Fitting a helical minibinder to a WD40/YVTN/BNR-like repeat protein

The site on this bacterial WD40/YVTN/BNR-like repeat-containing protein poses a mixed chemical problem. Its strands and loops expose aliphatic and aromatic side chains close to arginines and lysines, so a binder must cover a greasy surface while accommodating positive charge. All structures and binding changes described here were computed, not measured.

Target sequence: MEKDVLWTGSDDGLIHVSKDGGKNWENVTPPDAGKWMMWNCVDTDPFKKGTAYFAGTKYKLDDFAPYLYKTEDYGKTWKKIVTGIPAMHFTRAIRADKKRAGLLYAGTEYGMYISYDDGANWQSFQLNL

Starting binder sequence: NIKSQLNYIILVLIESDDGDLDLIIEIIELFRQALAGDRESAKKLIKILEEYIKSLEKSGKKSKRTKKAIKAARNVIKFLKKKLS

The predicted pose of the binder on its target:
């Protein structure tokens, strides 16, 4: 966890970052996330400074797509990292593994997905249950 | 159904500050093995879920999410005990 770097995501669809322990906050909301995102989960990368992951949902708007975003520069730029997650498997949570660099996992109502490559590709872990 | 109960437990584990992928993988593999009839996997998963419930109860958190996770864990334990009987 990077000292003095704090992240917030809210049900109003905004993401903010503070680099000074919460004294000042910058709106760094991904411009392509669109309106009405509910940001459900945030995690930081223990191996990479400036790196955070957000999981958001729009299922209350009848949009069941997964929304996962990664920044590596304190929110200046974002990538949507959902490749390999089915279009109807909205993601409620995302975590960066604390032991293995580049390993992420995401929770959906249909099972867990794992990425071994920093979110570039996702695989189902439990779909045959 | 019981698969959705297990998935809810996993979602709560992923969301927690103490996320532990190794524990999550173990839970999933033990559940798969228990469904396939492995009695020792069922017993081990019951023990894991009982300790999980205890940890949630000790946390003092009374959120809707925590209460639902405890209920889901109890339902999975009940299911597994029926398979062992």
């Amino acid at each position: 966890m990077e000292k003095d770097v704090l992240w917030t995501g809210s049900d109003d669809g905004l993401i903010h970052v503070s680099k000074d322990g919460g004294k000042n906050w910058e709106n760094v909301t991904p411009p392509d996330a669109g309106k009405w995102m509910m940001w459900n989960c945030v995690d930081t990368d223990p191996f990479k400074k400036g790196t955070a992951y957000f999981a958001g949902t729009k299922y209350k708007l009848d949009d069941f797509a997964p929304y996962l975003y990664k920044t590596e520069d304190y929110g200046k730029t974002w990538k949507k990292i959902v490749t390999g997650i089915p279009a109807m498997h909205f993601t409620r949570a995302i975590r960066a593994d604390k032991k293995r660099a580049g390993l992420l996992y995401a929770g959906t109502e249909y099972g867990m997905y794992i990425s071994y490559d920093d979110g570039a590709n996702w695989q189902s872990f439990q779909l045959n249950l | 159904n019981i698969k959705s109960q297990l998935n809810y437990i996993i979602l709560v584990l992923i969301e927690s500050d103490d996320g532990d992928l190794d524990l999550i993988i173990e839970i999933i593999e033990l559940f798969r093995q228990a469904l396939a009839g492995d009695r020792e996997s069922a017993k081990k998963l019951i023990k894991i879920l009982e300790e999980y419930i205890k940890s949630l109860e000790k946390s003092g958190k009374k959120s809707k999410r925590t209460k639902k996770a405890i209920k889901a864990a109890r339902n999975v334990i009940k299911f597994l005990k029926k398979k062992l009987s």

The 85-residue binder met the target with two helices. On the first, Leu11 lay against target Arg92, Gly107 and Thr108, and Ile14 against target Ala93, Tyr105 and Met112. On the second, Leu21, Ile24, Ile25, Ile28 and Phe31 covered a hydrophobic stretch running from target Leu103 to Leu129, while Asp22 paired with target Lys99 and Arg100. Each variant was built on, and compared with, the best design so far, called the reference.

In the presence of L11Y, predicted binding appeared greatly diminished. The binder's leucine had rested on target Arg92, Gly107 and Thr108, whereas the tyrosine variant could not be placed reliably. A glycine lets a helix approach closely, and there may have been no room for a ring.

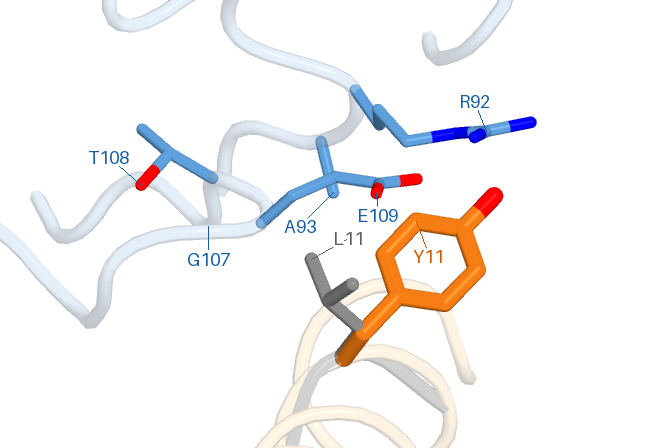
L11Y overlaid on the earlier pose near target Arg92, Gly107 and Thr108, with the old side chain gray, the new one orange and target residues blue. The close-ups each come from a single predicted structure, whose polar contacts are dashed; the description keeps to bonds found in a majority of the models.

The K3W/L21Y/R32I variant looked like a far worse binder in the model. It docked differently: Tyr21 lay on target Arg92, Ala93, Gly107 and Met112, away from leucine's former partners Leu103 and Tyr105. Ile32 now met target Tyr105, and Trp3 touched target Phe125 and Leu129 without lysine's hydrogen bond. No single substitution could be blamed for the shift.

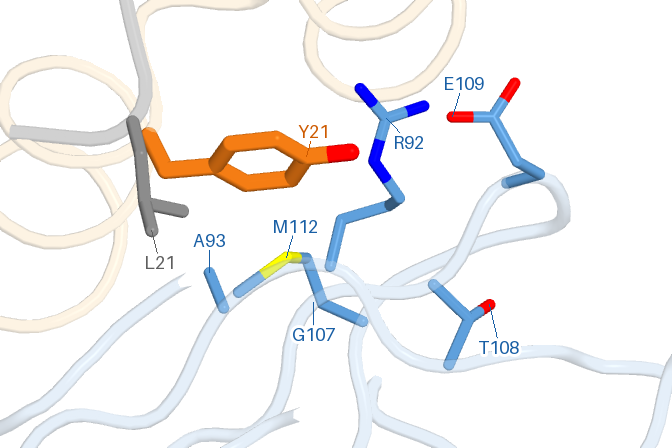
L21Y near target Arg92, Ala93, Gly107 and Met112, with the old binder overlaid on the new pose.

Predicted binding after I14L/D22A/R32K was far worse than that of the reference. Ala22 gave up the salt bridges to target Lys99 and Arg100, Leu14 lost target Tyr105, and the binder's Leu21 slipped off target Leu103 and Met112. Lys32 gained a hydrogen bond to target Gln126, which apparently could not offset the combined losses.

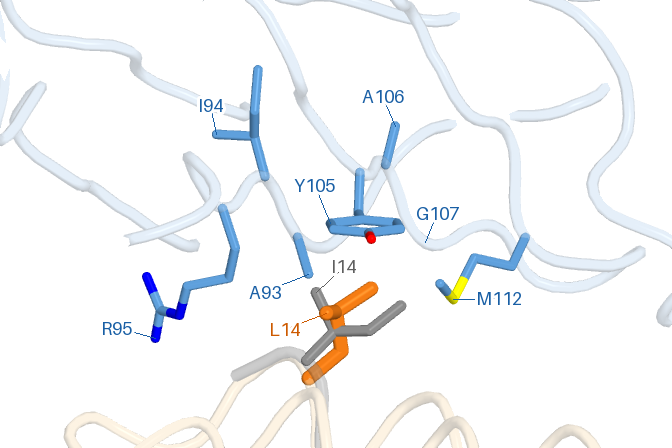
I14L beside target Ala93, Arg95, Tyr105 and Met112.

I24L, in the second helix, strengthened predicted binding. Isoleucine had touched only target Met112, while leucine, which branches farther from the backbone, also reached Tyr105. Elsewhere, the binder's Glu15 and Asp17 formed salt bridges with target Arg92 and Arg95, respectively, although Asn7 and Ser16 lost hydrogen bonds. A small change of shape seems to have reseated the interface, and this variant became the reference.

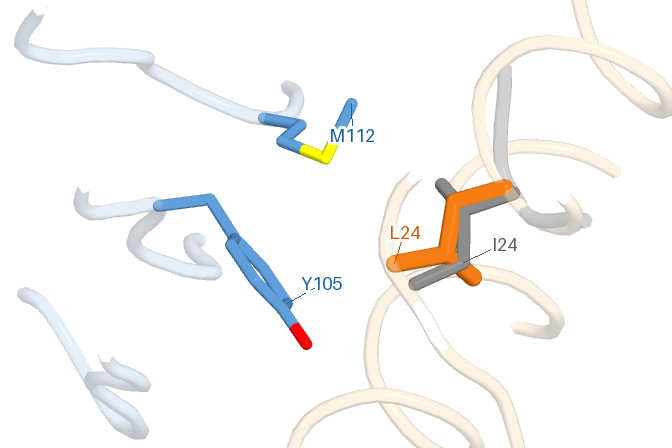
I24L with target Tyr105 and Met112.

L21F strongly disfavored binding in the model. Leucine had nestled among target Leu103, Tyr105 and Met112, but with phenylalanine no dependable binding mode emerged, leaving no new contacts to explain the result.

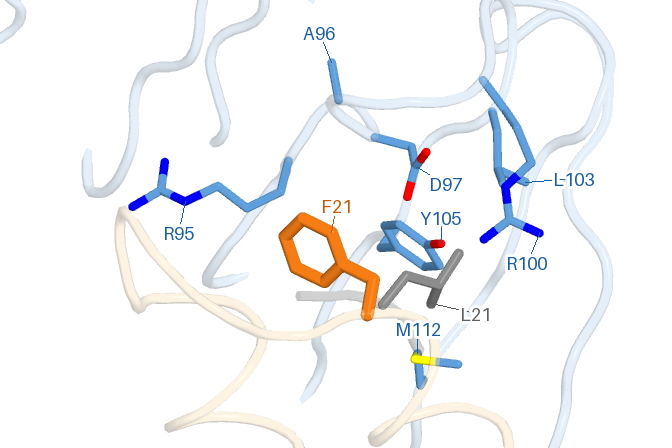
L21F near target Leu103, Tyr105 and Met112.

With D17T, computed binding appeared greatly diminished. The aspartate, in the loop between the two helices, had formed a salt bridge with target Arg95, despite lying near the like-charged target Asp43. Threonine only grazed Arg95, and the salt bridges from the binder's Glu15 and Asp20 also disappeared. The carboxylate probably helped hold this whole region against the basic patch.

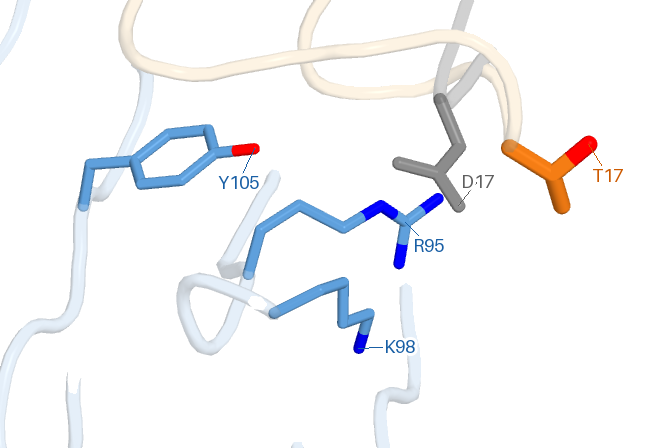
D17T near target Arg95, Lys98 and Tyr105.

The I28Y variant was predicted to be a better binder than the reference. Isoleucine had contacted target Phe125 and Leu127. Tyrosine kept Phe125, extended to Met112, Gln126 and Leu129, and hydrogen-bonded to the backbone of Met112. This region apparently had room for a broad ring with a polar tip, and the new reference carried I24L/I28Y.

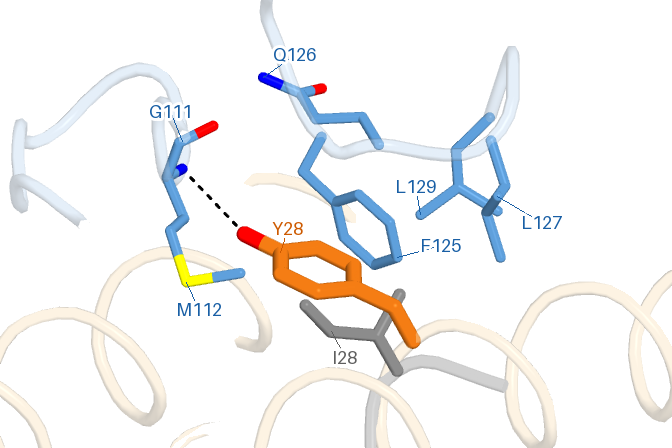
I28Y among target Met112, Phe125, Gln126, Leu127 and Leu129.

Modelled binding after L21F, now made on this background, was on par with that of the reference. Phenylalanine retained target Leu103, Tyr105 and Ile114 but lost Asp97 and Met112. The same substitution had been very costly before Tyr28 was present, so a firmer hold farther along the helix may have made the ring tolerable. The reference kept Leu21.

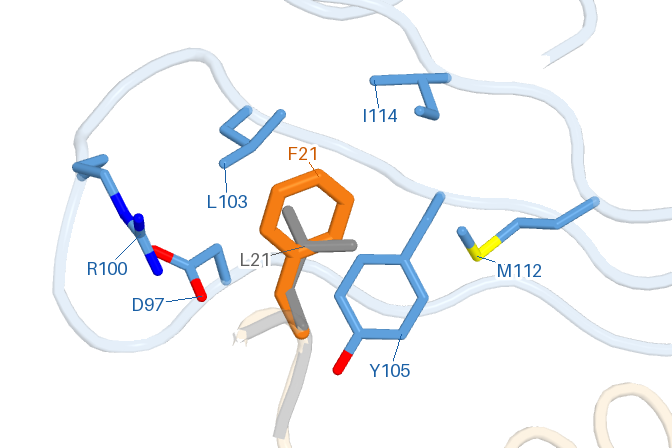
L21F beside target Leu103, Tyr105, Met112 and Ile114.

I14M, in the first helix, weakened predicted binding. Methionine kept isoleucine's partners and added target Ala106 and Gly107, while the binder's Glu15 lost touch with target Ala93. A wider reach did not mean a better fit, perhaps because a flexible chain pays more to be held still than a compact, branched one.

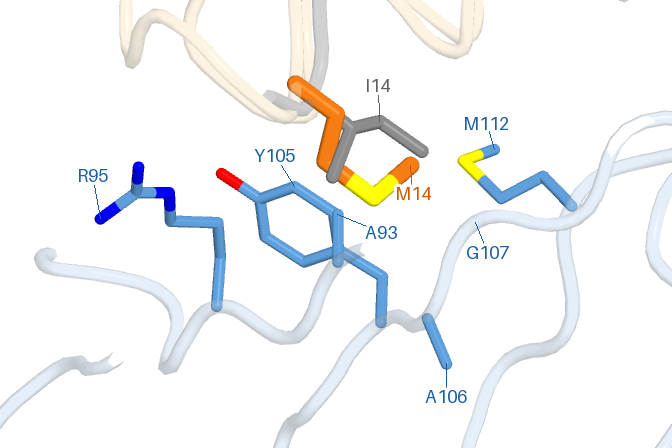
I14M against target Ala93, Tyr105, Ala106, Gly107 and Met112.

Q5A strongly disfavored predicted binding. Neither glutamine nor alanine made lasting contact with the target. Contacts shifted elsewhere, with the binder's Asp20 losing its salt bridge to target Lys99 and Asn7 gaining a hydrogen bond to the backbone of target Glu109, but these do not clearly explain so large a drop.

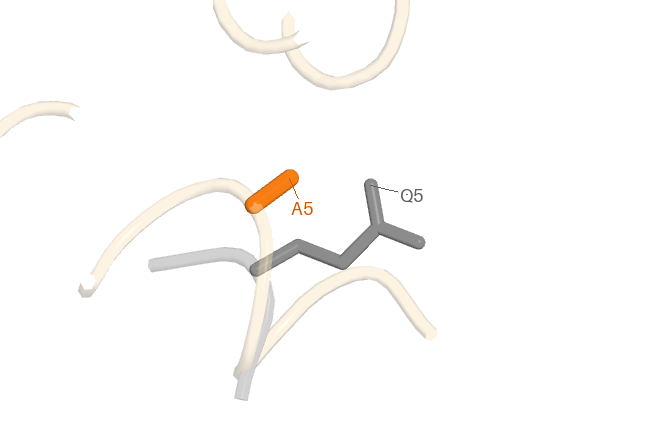
Q5A, with no target residue near enough to draw.

In the presence of K68R, modelled binding appeared unaffected. The lysine, on the binder's fourth helix, had been free of the target, and arginine formed a salt bridge with target Glu109. Ion pairs at an exposed edge often gain little over hydration, which may be why this one brought no benefit. It was not kept.

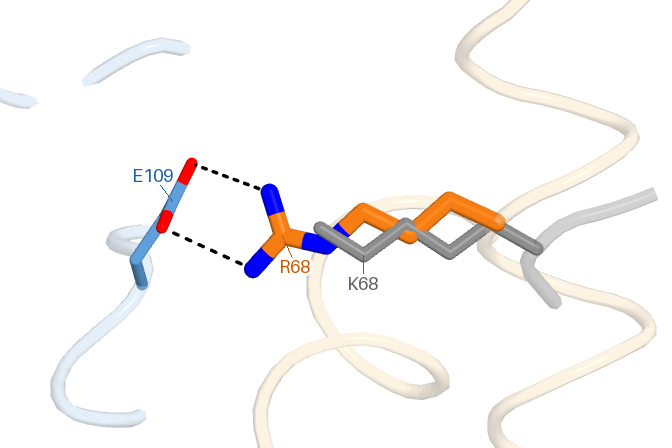
K68R with target Glu109.

The S16T variant looked neither better nor worse than the reference in the model. Both side chains, at the end of the first helix, merely brushed target Arg95, so the added methyl group had little to act on. Serine stayed.

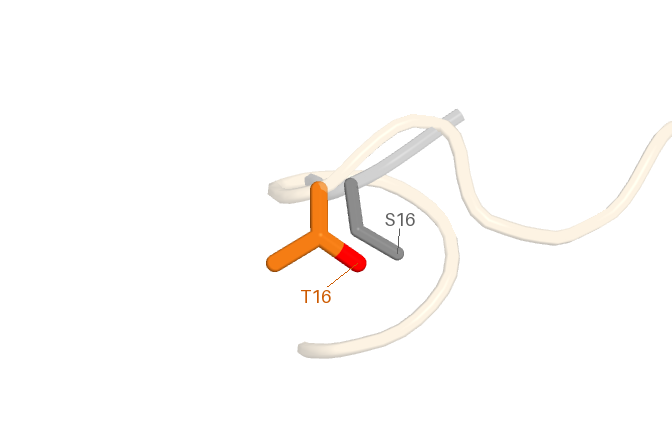
S16T, with no target residue close enough to show.

Predicted binding after G19A matched that of the reference. Glycine and alanine each made only glancing contact with target Tyr105. The loop seemed to accept a methyl group without profiting from it, and the reference was unchanged.

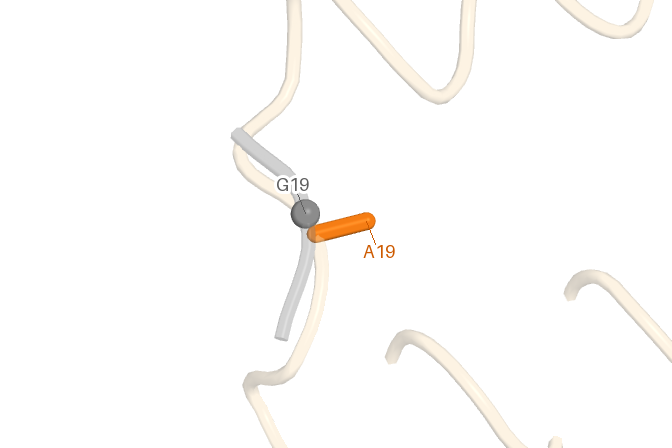
G19A, with no target residue within drawing range.

K71R, in the fourth helix, left computed binding as it was. One basic side chain replaced another, neither engaged the target, and the substitution was not retained.

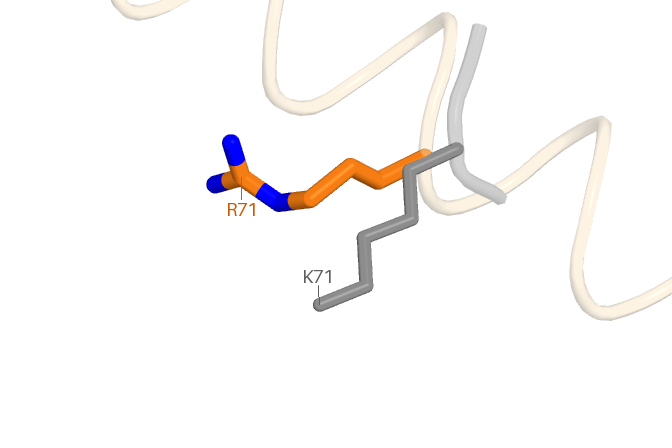
K71R, with no target residue nearby to draw.

I14Y/D20L/F31L strongly disfavored modelled binding, and the variant found no convincing placement. It put a large ring where Ile14 had fitted against target Ala93, Tyr105 and Met112, removed the charge that paired Asp20 with target Lys99, and shrank the side chain resting on target Leu129. Any of these could have contributed.

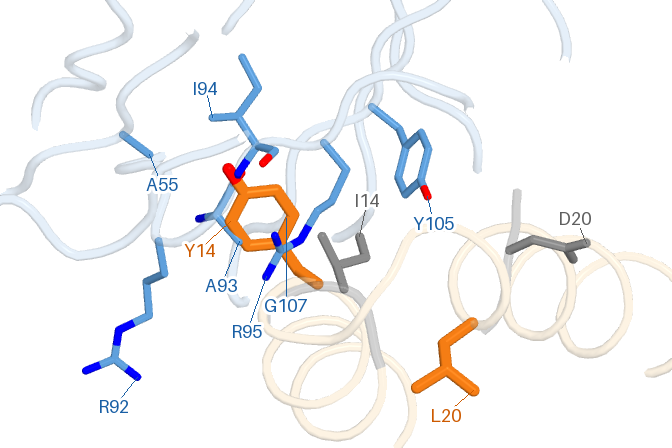
I14Y and D20L overlaid on the earlier pose, near target Arg92, Ala93, Arg95 and Tyr105.

With K3L/S16T/L21F, predicted binding appeared enhanced. Leu3 gave up lysine's contact and backbone hydrogen bond with target Leu129 and only skimmed Leu127. Thr16 remained marginal, Phe21 again sat on target Leu103, Tyr105 and Ile114, and the binder's Asp17 gained a salt bridge to target Lys98. S16T and L21F had each been neutral on this reference, but K3L was never tested alone, so the gain could belong to it or to the combination. All three were carried forward.

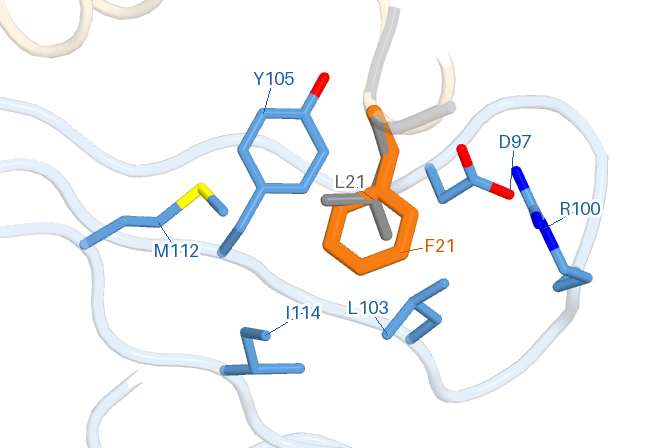
L21F among target Asp97, Leu103, Tyr105 and Ile114.

The D17G/Y28F/K82G variant looked like a far worse binder in the prediction. Gly17 lost the salt bridges to target Arg95 and Lys98. Phe28 kept the tyrosine's contacts with target Met112, Phe125 and Leu127, and position 82 stayed clear of the target, although glycine can destabilize a helix. Given the D17T result, the missing carboxylate is the likeliest cause, though it was not isolated here.

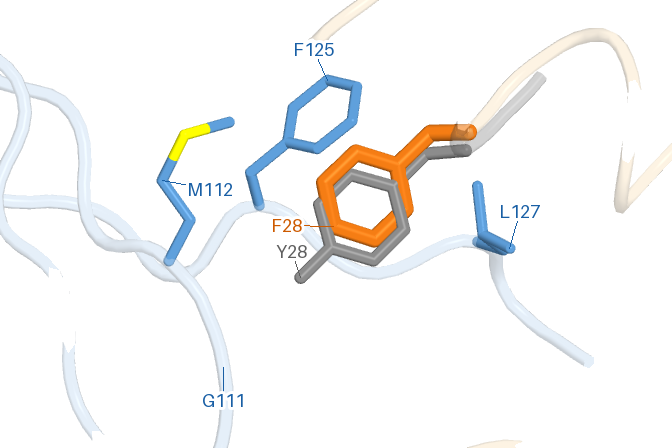
Y28F beside target Met112, Phe125 and Leu127.

The best design overall carried K3L/S16T/L21F/I24L/I28Y. It had a confidently modelled interface and was predicted to bind far better than the starting design.

Final binder sequence: NILSQLNYIILVLIETDDGDFDLLIEIYELFRQALAGDRESAKKLIKILEEYIKSLEKSGKKSKRTKKAIKAARNVIKFLKKKLS

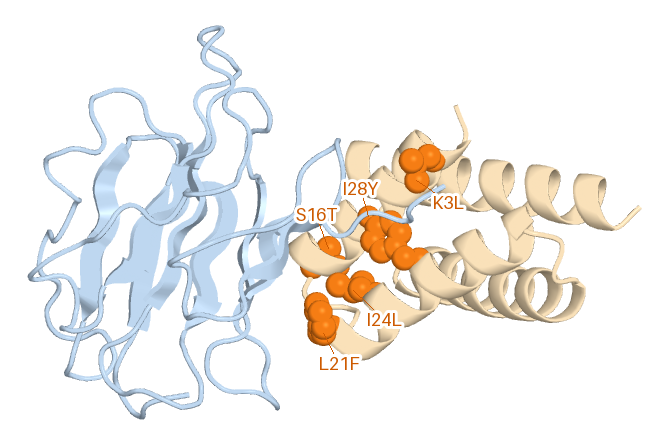
The final complex, with the target pale blue, the binder pale orange and the side chains that differ from the start as orange spheres.

For this target, the predictions favor a hydrophobic core flanked by acidic residues. On the binder's first helix, they favor compact, branched side chains: Leu11 over target Gly107 and Thr108, and Ile14 against target Ala93, Tyr105 and Met112. On the second, they favor Leu24 bridging target Tyr105 and Met112, and an aromatic residue at 28, tyrosine in the best design, spanning target Met112, Phe125 and Leu127. Position 21 suits a hydrophobe facing target Leu103, Tyr105 and Ile114, with phenylalanine tolerated only once Tyr28 was present.

Among the binder's acids, Asp17 has the clearest support, pairing with target Arg95 and Lys98. Glu15 meets target Arg92, and Asp22 meets target Lys99 and Arg100. The predictions argue against neutralizing these positions, putting tyrosine at 11, or replacing Ile14 with a longer or bulkier residue. Conservative substitutions at the rim offered little on their own, yet Q5A showed that a residue away from the target cannot be assumed free to change.